# Editing a nanobody against a Slackia antidote protein

The target was a putative addiction module antidote protein from Slackia, possibly just one domain of it: MRTKFTSWDIQEYLKTEEDIADYLNAAIEENDPEFLQVALGDIARARGMMELSRQTGLSREHLYRALSKDGNPRIKTVEKILDALGVEMVFRKKSPKGKSADSVM

The starting nanobody, numbered sequentially along its chain: DVQLQESGGGLVQAGGSLRLSCAASGSILKFIVTGWWRQAPGKEREFVARIASGTYTSLADSVKGRFTISIDSAENTLALQMNRLKPEDTAVYYCFARRSPRYWGQGTQVTVSS

The predicted pose of the binder on its target:
């Protein structure tokens, strides 16, 4: 019997602000901008688009467009969303590419 | 404390297929990102595929259309289906899993002969 690829509900893994931060950091460390976009969308849906709209002051239409896989939100939009989610963006020096098993290209 | 173990590697002729599996000591679904990297002799380790949180997959350009990554929740394994294999796919394949720290398996050898 062949097993099927099955999706699961990411919301069961996005219950706390720590979970949200871990997910975003994982996306950033993969150095994959599309994954970051997906991660923001998943988190927004877990919070609820109406609630996020209320907290950020952005329209629901704006949020749906900004957080789509093809979206390209401005940095200030991302900052408003992160603030509403209870997380902040911090920077560190980038590791050299391809140097270790923990490196992400 | 997490352990990852690859299986399914081996020798295969060009054009053939292999399915790699990676078993985790805990639930594979608790990891945010799981995936595969590979290292050919004399080369740096390179990204092959990742699957994140159930819905997002990404594959290296060199394997798109030929490889598929999936999670088998019933068997608690990460899988890499490799089709239309080429000699340049010859490498040690490592699975990884991440929630906070990233964990690596020991690697499994895949050799594709012409």
């Amino acid at each position: 019997m062949r097993t099927k690829f099955t999706s699961w509900d990411i919301q069961e893994y996005l219950k706390t602000e720590e979970d949200i931060a871990d997910y975003l950091n994982a996306a950033i460390e993969e150095n994959d901008p599309e994954f970051l976009q997906v991660a923001l969308g998943d988190i927004a849906r877990a919070r609820g688009m109406m609630e996020l709209s209320r907290q950020t002051g952005l329209s629901r239409e704006h949020l749906y467009r900004a957080l789509s896989k093809d979206g390209n939100p401005r940095i200030k939009t991302v900052e408003k969303i992160l603030d509403a989610l209870g997380v902040e963006m911090v920077f560190r020096k980038k590791s050299p590419k391809g140097k270790s098993a923990d490196s992400v290209m | 404390d997490v352990q990852l173990q690859e299986s399914g590697g081996g020798l295969v002729q060009a054009g053939g297929s292999l399915r790699l599996s990676c078993a985790a000591s805990g639930s594979i679904l608790k990891f945010i990102v799981t995936g595969w990297w590979r290292q050919a002799p004399g080369k740096e380790r390179e990204f092959v595929a990742r699957i994140a949180s159930g819905t997002y997959t990404s594959l290296a350009d060199s394997v798109k259309g030929r490889f598929t990554i999936s999670i088998d929740s019933a068997e608690n394994t990460l899988a890499l289906q490799m089709n239309r294999l080429k000699p340049e796919d010859t490498a040690v394949y490592y699975c990884f899993a991440r929630r906070s720290p990233r964990y690596w398996g020991q690697g499994t050898q895949v050799t594709v002969s012409s």

Every structure and binding outcome here was computed, not measured.

## Mutant 1

The edits were Ile51→Glu and Tyr56→Arg in CDR2, plus Arg102→Tyr in CDR3. On the target, Ile51 had touched Phe5, and Arg102 had formed a salt bridge with Glu30. Tyr56 had hydrogen-bonded to the target's Asp32 and rested against its Glu34, Phe35 and Val38.

This variant was predicted to bind far worse than the incumbent, the best design so far, and could not be placed reliably. Losing hydrophobic and charged contacts together may have been too much.

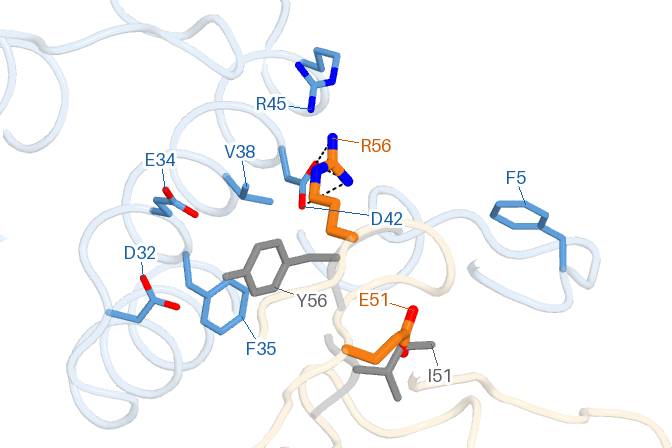
Tyr56→Arg and Ile51→Glu near the target's Phe5, Asp32 and Phe35, with old side chains gray, new ones orange and target residues blue. Only one of the repeated predictions is pictured each time, with dashes for its possible hydrogen bonds; the text goes by what most predictions agree on, which may be fewer bonds.

## Mutant 2

Ala52→Met lengthened a small CDR2 side chain that lay against the target's Phe35.

Predicted affinity was essentially unchanged. Methionine also reached the target's Tyr23 and Ala27, but other contacts rearranged, and the binder's Tyr56 let go of the target's Asp32. Gains and losses may have cancelled.

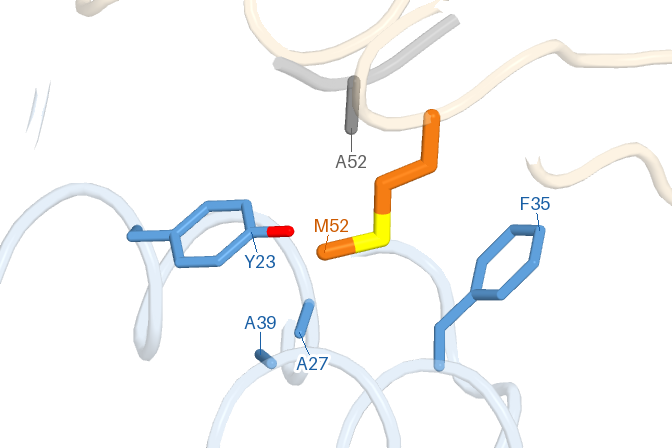
Ala52→Met beside the target's Tyr23, Ala27 and Phe35.

## Mutant 3

Arg99→Ser and Arg102→Tyr replaced CDR3 arginines that had paired with the target's Asp19 and Glu30, respectively.

With these in place, modelled binding was weaker than the incumbent's, and the binder's position was uncertain. Removing positive charge beside an acidic surface was a plausible cause, though neither edit was tested alone.

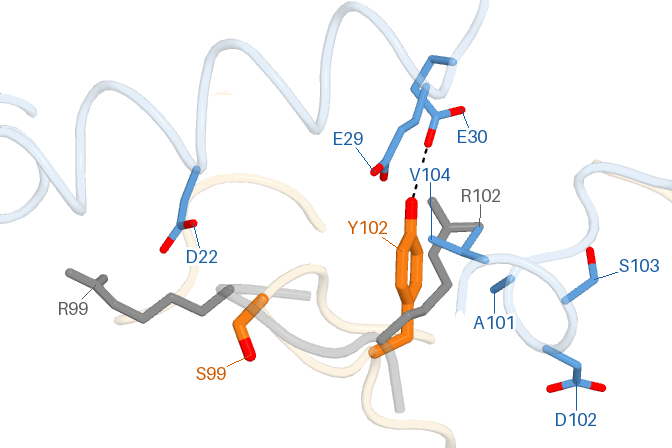
Arg102→Tyr and Arg99→Ser with the target's Asp22, Glu29 and Glu30.

## Mutant 4

Leu29→Val and Lys30→Ser in CDR1 came with Ser58→Lys in CDR2. On the target, Leu29 had leaned on Trp8, while Lys30 had only grazed Tyr13, and Ser58 Asp32.

The combination improved predicted binding and became the incumbent. Val29 kept the target's Trp8, Ser30 settled against its Tyr13, and Lys58 hovered near its Asp32 and Glu34. The binder's Arg98 gained a salt bridge to the target's Asp22, while Arg99 lost its own. Shorter side chains may have seated CDR1 better, or the lysine may have suited its acidic surroundings.

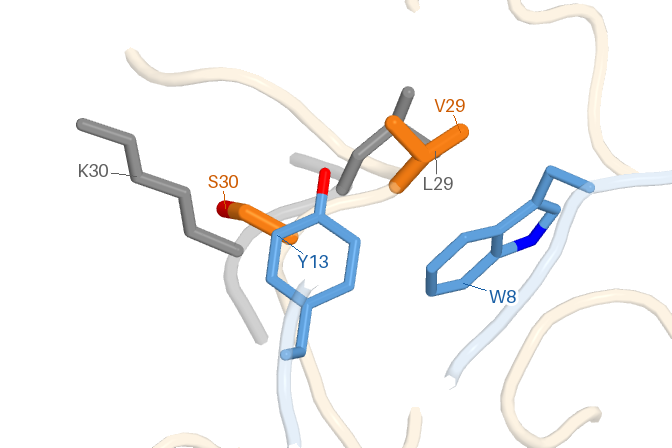
Leu29→Val and Lys30→Ser beside the target's Trp8 and Tyr13.

## Mutant 5

Next came Val29→Thr, Ser53→Gly and Tyr56→His. Val29 and CDR2's Ser53 had both touched the target's Trp8, and Ser53 had also met its Ile10 and hydrogen-bonded to its Tyr23. Tyr56 had covered the target patch from Asp32 to Val38.

This variant was computed to be a worse binder than the incumbent. The pose shifted, Thr29 made no lasting contact, and His56 retained only the target's Phe35 and Val38. The binder's Arg50 also lost its hydrogen bond to the backbone of the target's Glu30. Smaller or more polar replacements probably loosened the fit.

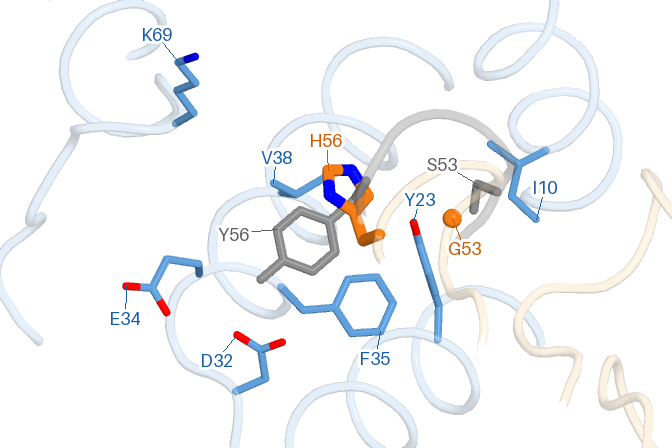
Tyr56→His and Ser53→Gly among the target's Tyr23, Asp32, Phe35 and Val38.

## Mutant 6

Ser53→Arg was paired with Ser100→Thr in CDR3. Ser53 had nestled among the target's Trp8, Ile10 and Tyr23, while Ser100 had merely brushed its Asp22.

Predicted affinity turned out far lower, with no trustworthy arrangement of the complex. Arginine may have been too bulky for serine's niche, though the threonine could have contributed.

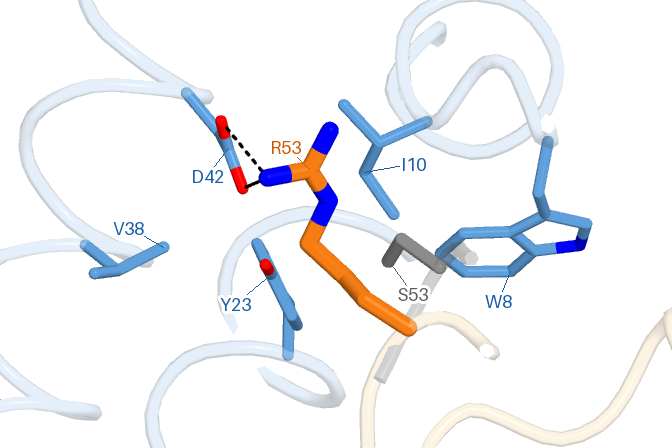
Ser53→Arg near the target's Trp8, Ile10, Tyr23 and Asp42.

## Mutant 7

Thr55→Tyr and Tyr56→Arg in CDR2 joined Phe96→Asn in CDR3. Thr55 had lacked a consistent partner, Tyr56 had spanned the target's Asp32 and Phe35 patch, and Phe96 had skimmed its Glu30.

With these edits, binding was predicted to be weaker than the incumbent's. In a shifted pose, Tyr55 met the target's Phe5 and Trp8 and hydrogen-bonded to its Thr6 backbone. Arg56 kept only the target's Phe35, and Asn96 had no stable contact. The new aromatic contacts apparently did not repay the losses.

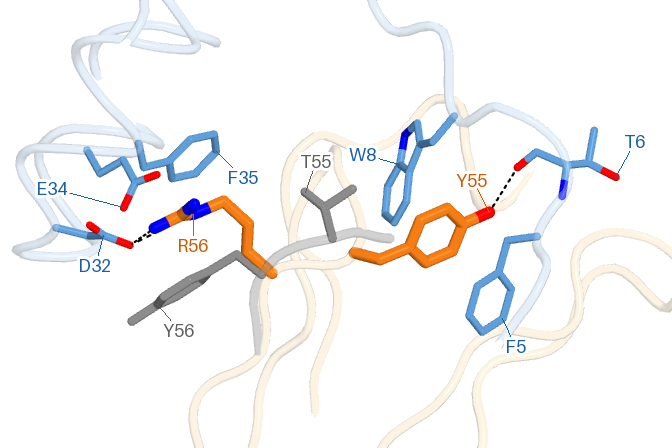
Tyr56→Arg and Thr55→Tyr near the target's Phe5, Trp8 and Phe35, with the old binder laid onto the new pose.

## Mutant 8

Ser53→Gly, now alone, removed the side chain that had touched the target's Trp8 and Ile10 and hydrogen-bonded to its Tyr23.

The edit left predicted binding about where it was, so the incumbent stayed. Glycine made only glancing contacts. Serine's hydroxyl therefore seemed dispensable, which pointed toward the other edits in mutant 5.

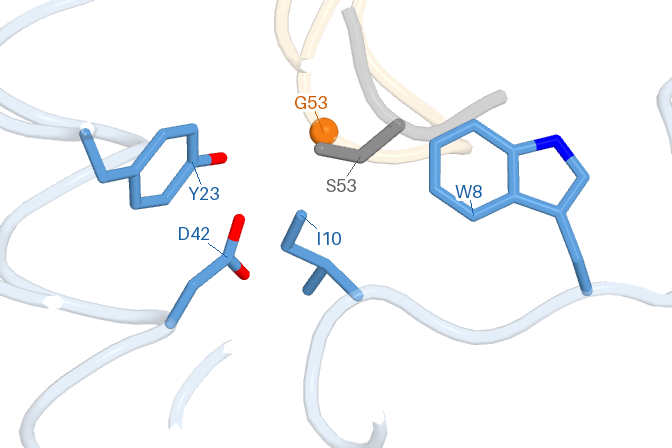
Ser53→Gly with the target's Trp8, Ile10, Tyr23 and Asp42.

## Mutant 9

Tyr56→Val put a short, branched side chain in place of the ring that had contacted the target's Asp32, Glu34, Phe35 and Val38.

The variant was modelled as a far worse binder than the incumbent, without a dependable pose. This isolated the importance of position 56. Valine is hydrophobic, but probably could not span the patch, and it offered no side-chain hydrogen bond.

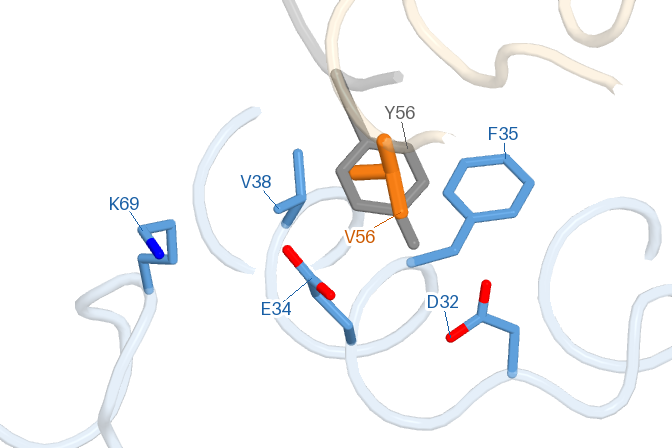
Tyr56→Val facing the target's Asp32, Glu34, Phe35 and Val38.

## Mutant 10

Ile32→Phe in CDR1 came with Pro101→Ser in CDR3. Ile32 had rested on the target's Asp22, Tyr23 and Ala26, while Pro101 had made no regular contact.

Computed affinity rose, making this the incumbent. Phe32 kept the target's Asp22 and Tyr23 and exchanged its Ala26 for Ile10 and Leu14. Ser101 stayed unengaged, and the binder's Arg98 lost its bridge to the target's Asp22. The ring's reach toward hydrophobic residues was a likely explanation, but replacing proline could also have altered CDR3.

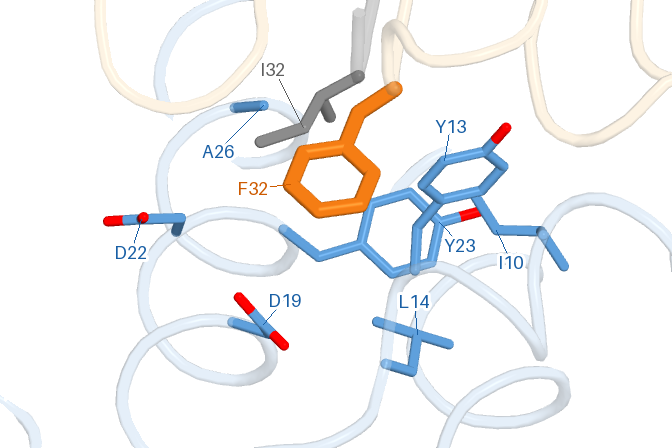
Ile32→Phe among the target's Ile10, Leu14, Asp22 and Tyr23.

## Mutant 11

Arg50→Gly, Thr55→Ser and Tyr56→Lys all fell in CDR2. Arg50 had formed salt bridges with the target's Glu30 and Asp32 and bonded to the Glu30 backbone. Thr55 had been unengaged, and Tyr56 had covered the target's Phe35 patch.

With these in place, predicted binding was far weaker than the incumbent's, and no convincing pose emerged. Both grips around the target's Asp32 were replaced at once, so the cost of losing Arg50 could not be separated out.

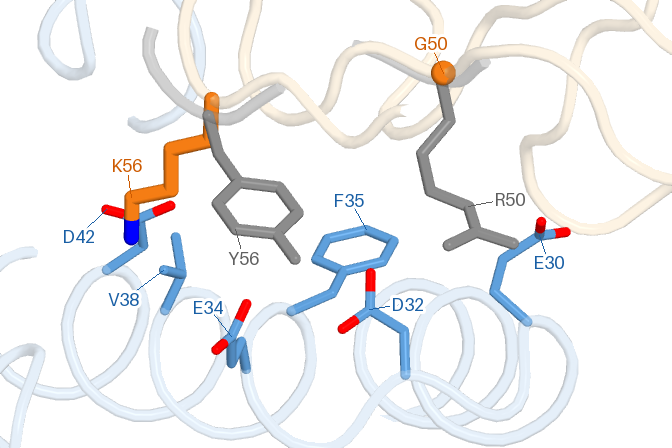
Tyr56→Lys and Arg50→Gly near the target's Glu30, Asp32 and Phe35, with the variant laid onto the earlier design's pose.

## Mutant 12

This mutant combined Phe32→Tyr, Tyr56→Gly and Arg99→Glu. Phe32 had reached the target's Ile10 and Leu14, and Tyr56 its Phe35 patch. In this incumbent, Arg99 again paired with the target's Asp19 and also bonded to its Tyr13 backbone.

The trio sharply worsened predicted binding and left the placement unresolved. Losing Tyr56 might have sufficed, and glutamate near the target's Asp19 could have added repulsion. Little could be learned about Tyr32.

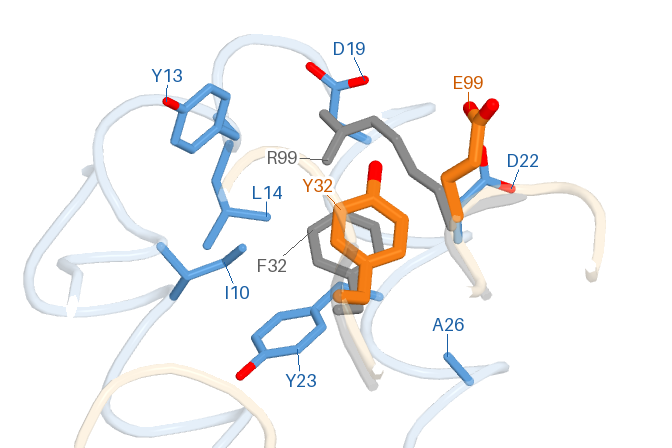
Phe32→Tyr and Arg99→Glu near the target's Tyr13, Leu14, Asp19 and Tyr23.

## Mutant 13

Phe32→Leu accompanied the reversion Lys58→Ser. On the target, Phe32 had touched Ile10, Leu14, Asp22 and Tyr23, while Lys58 had sat loosely beside Asp32 and Glu34.

This variant was expected to bind worse than the incumbent. Leu32 fell short of the target's Ile10 and Leu14. Ser58 gained a hydrogen bond to its Asp32, but the binder's Arg102 lost its salt bridge. Shorter reach, reduced positive charge or both could have been responsible.

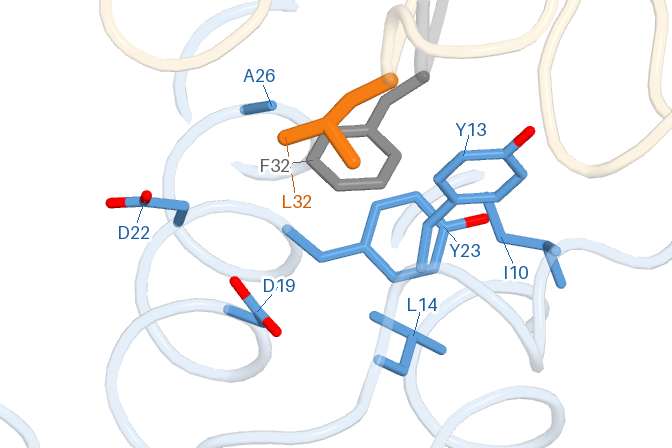
Phe32→Leu with the target's Ile10, Leu14, Asp22 and Tyr23.

## Mutant 14

Ser53→Gly returned on the newer incumbent, where the serine hydrogen-bonded to the target's Asp42.

Predicted affinity came out much the same. Gly53 touched its surroundings only lightly, the binder's Arg50 lost its backbone hydrogen bond, and Arg102 switched from the target's Glu30 to Glu29. Neighboring acids may have served as interchangeable partners.

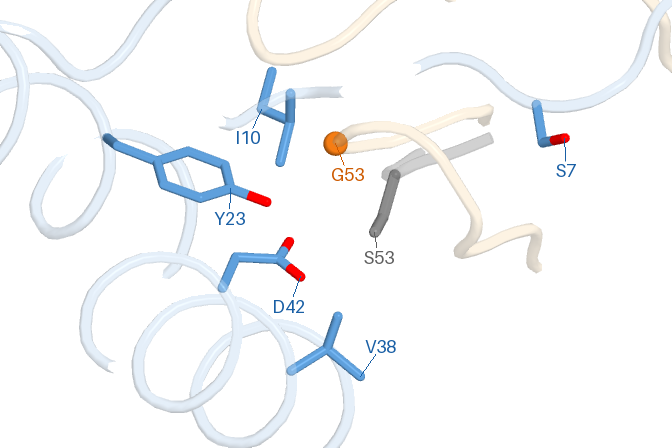
Ser53→Gly near the target's Ile10, Tyr23 and Asp42.

## Mutant 15

Phe32→Lys put a flexible, charged chain where the ring had met the target's Ile10, Leu14, Asp22 and Tyr23.

With lysine in place, modelled binding roughly matched the incumbent's, and Phe32 was kept. Lys32 lay along the target's Asp19, Asp22 and Tyr23 and hydrogen-bonded to its Tyr13 backbone. The site apparently offered a long side chain either hydrophobic or polar partners.

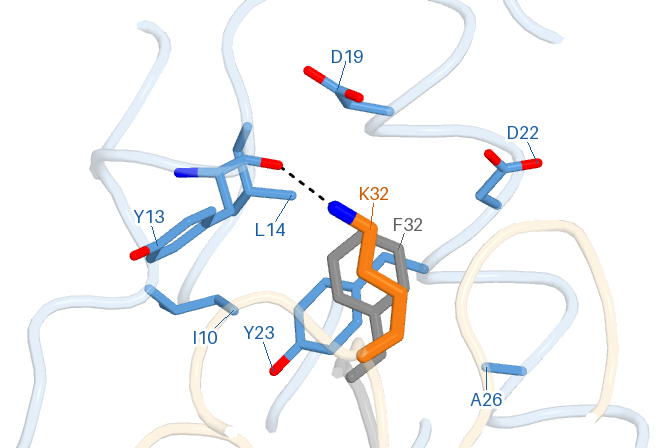
Phe32→Lys among the target's Tyr13, Asp19, Asp22 and Tyr23.

## Mutant 16

Tyr56→Trp came with Arg99→Val and Arg102→Asn. Tyr56 had occupied the target's Phe35 patch, and the arginines had paired with its Asp19 and Glu30.

These edits greatly reduced predicted binding, and the model found no credible pose. Tryptophan may have fitted poorly, but the simultaneous loss of positive charge clouded the verdict.

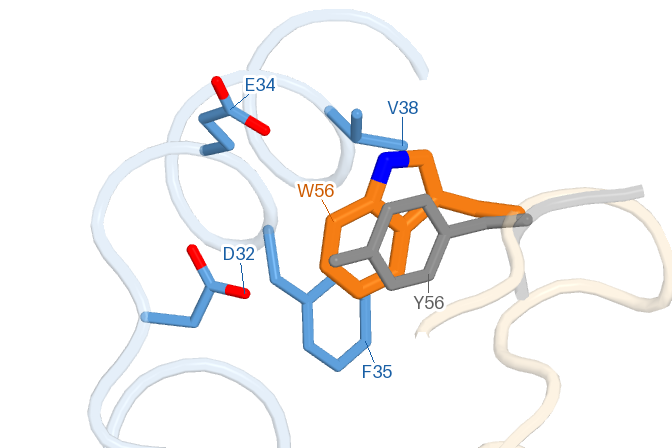
Tyr56→Trp facing the target's Asp32, Glu34, Phe35 and Val38.

## Mutant 17

Phe96→Tyr added a hydroxyl to a CDR3 ring that had made only faint contact with the target's Glu30.

The variant was predicted to bind better than the incumbent and replaced it. Tyr96 rested against the target's Glu30 and hydrogen-bonded to it. The hydroxyl probably gave an already well-placed ring a way to engage the acid.

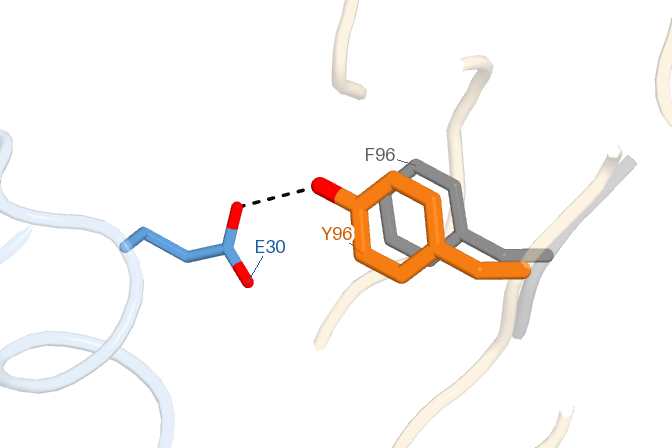
Phe96→Tyr beside the target's Glu30.

## What the predictions favor

Mutant 17 was the best overall, carrying Leu29→Val, Lys30→Ser, Ile32→Phe, Ser58→Lys, Phe96→Tyr and Pro101→Ser. Its predicted binding was far better than the starting design's, although the modelled interface was only moderately certain.

Its sequence: DVQLQESGGGLVQAGGSLRLSCAASGSIVSFFVTGWWRQAPGKEREFVARIASGTYTKLADSVKGRFTISIDSAENTLALQMNRLKPEDTAVYYCYARRSSRYWGQGTQVTVSS

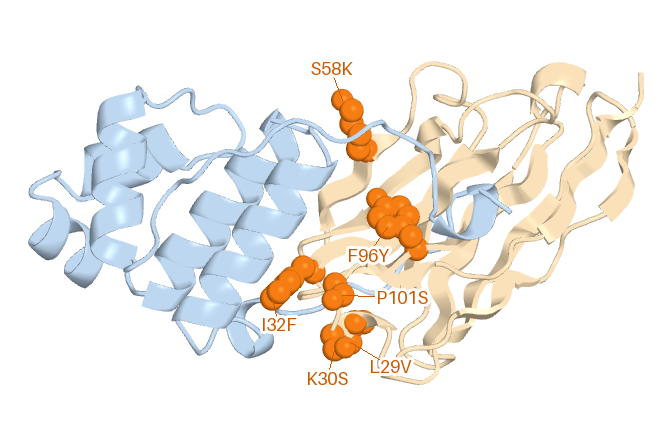
The final complex, with the target pale blue, the binder pale orange and side chains differing from the start as orange spheres.

The predictions favored tyrosine at binder position 56, spanning the target's Asp32, Glu34, Phe35 and Val38. Every mutant replacing it fared worse, though only valine was tested alone. They also favored positive charges and hydrogen-bond donors facing the target's Glu29, Glu30 and Asp32, supplied by the binder's Arg50, Tyr96, Arg98 and Arg102.

In CDR1, the preferred design set Val29 against the target's Trp8 and Ser30 against its Tyr13. Binder position 32 seemed to want reach, with phenylalanine and lysine doing comparably well beside the target's Tyr23. Position 52 accepted alanine or methionine, and position 53 serine or glycine.

The predictions argued against replacing the binder's Tyr56 and, less cleanly because the edits came in groups, against crowding position 53 or stripping arginines from the face that met the target's acids.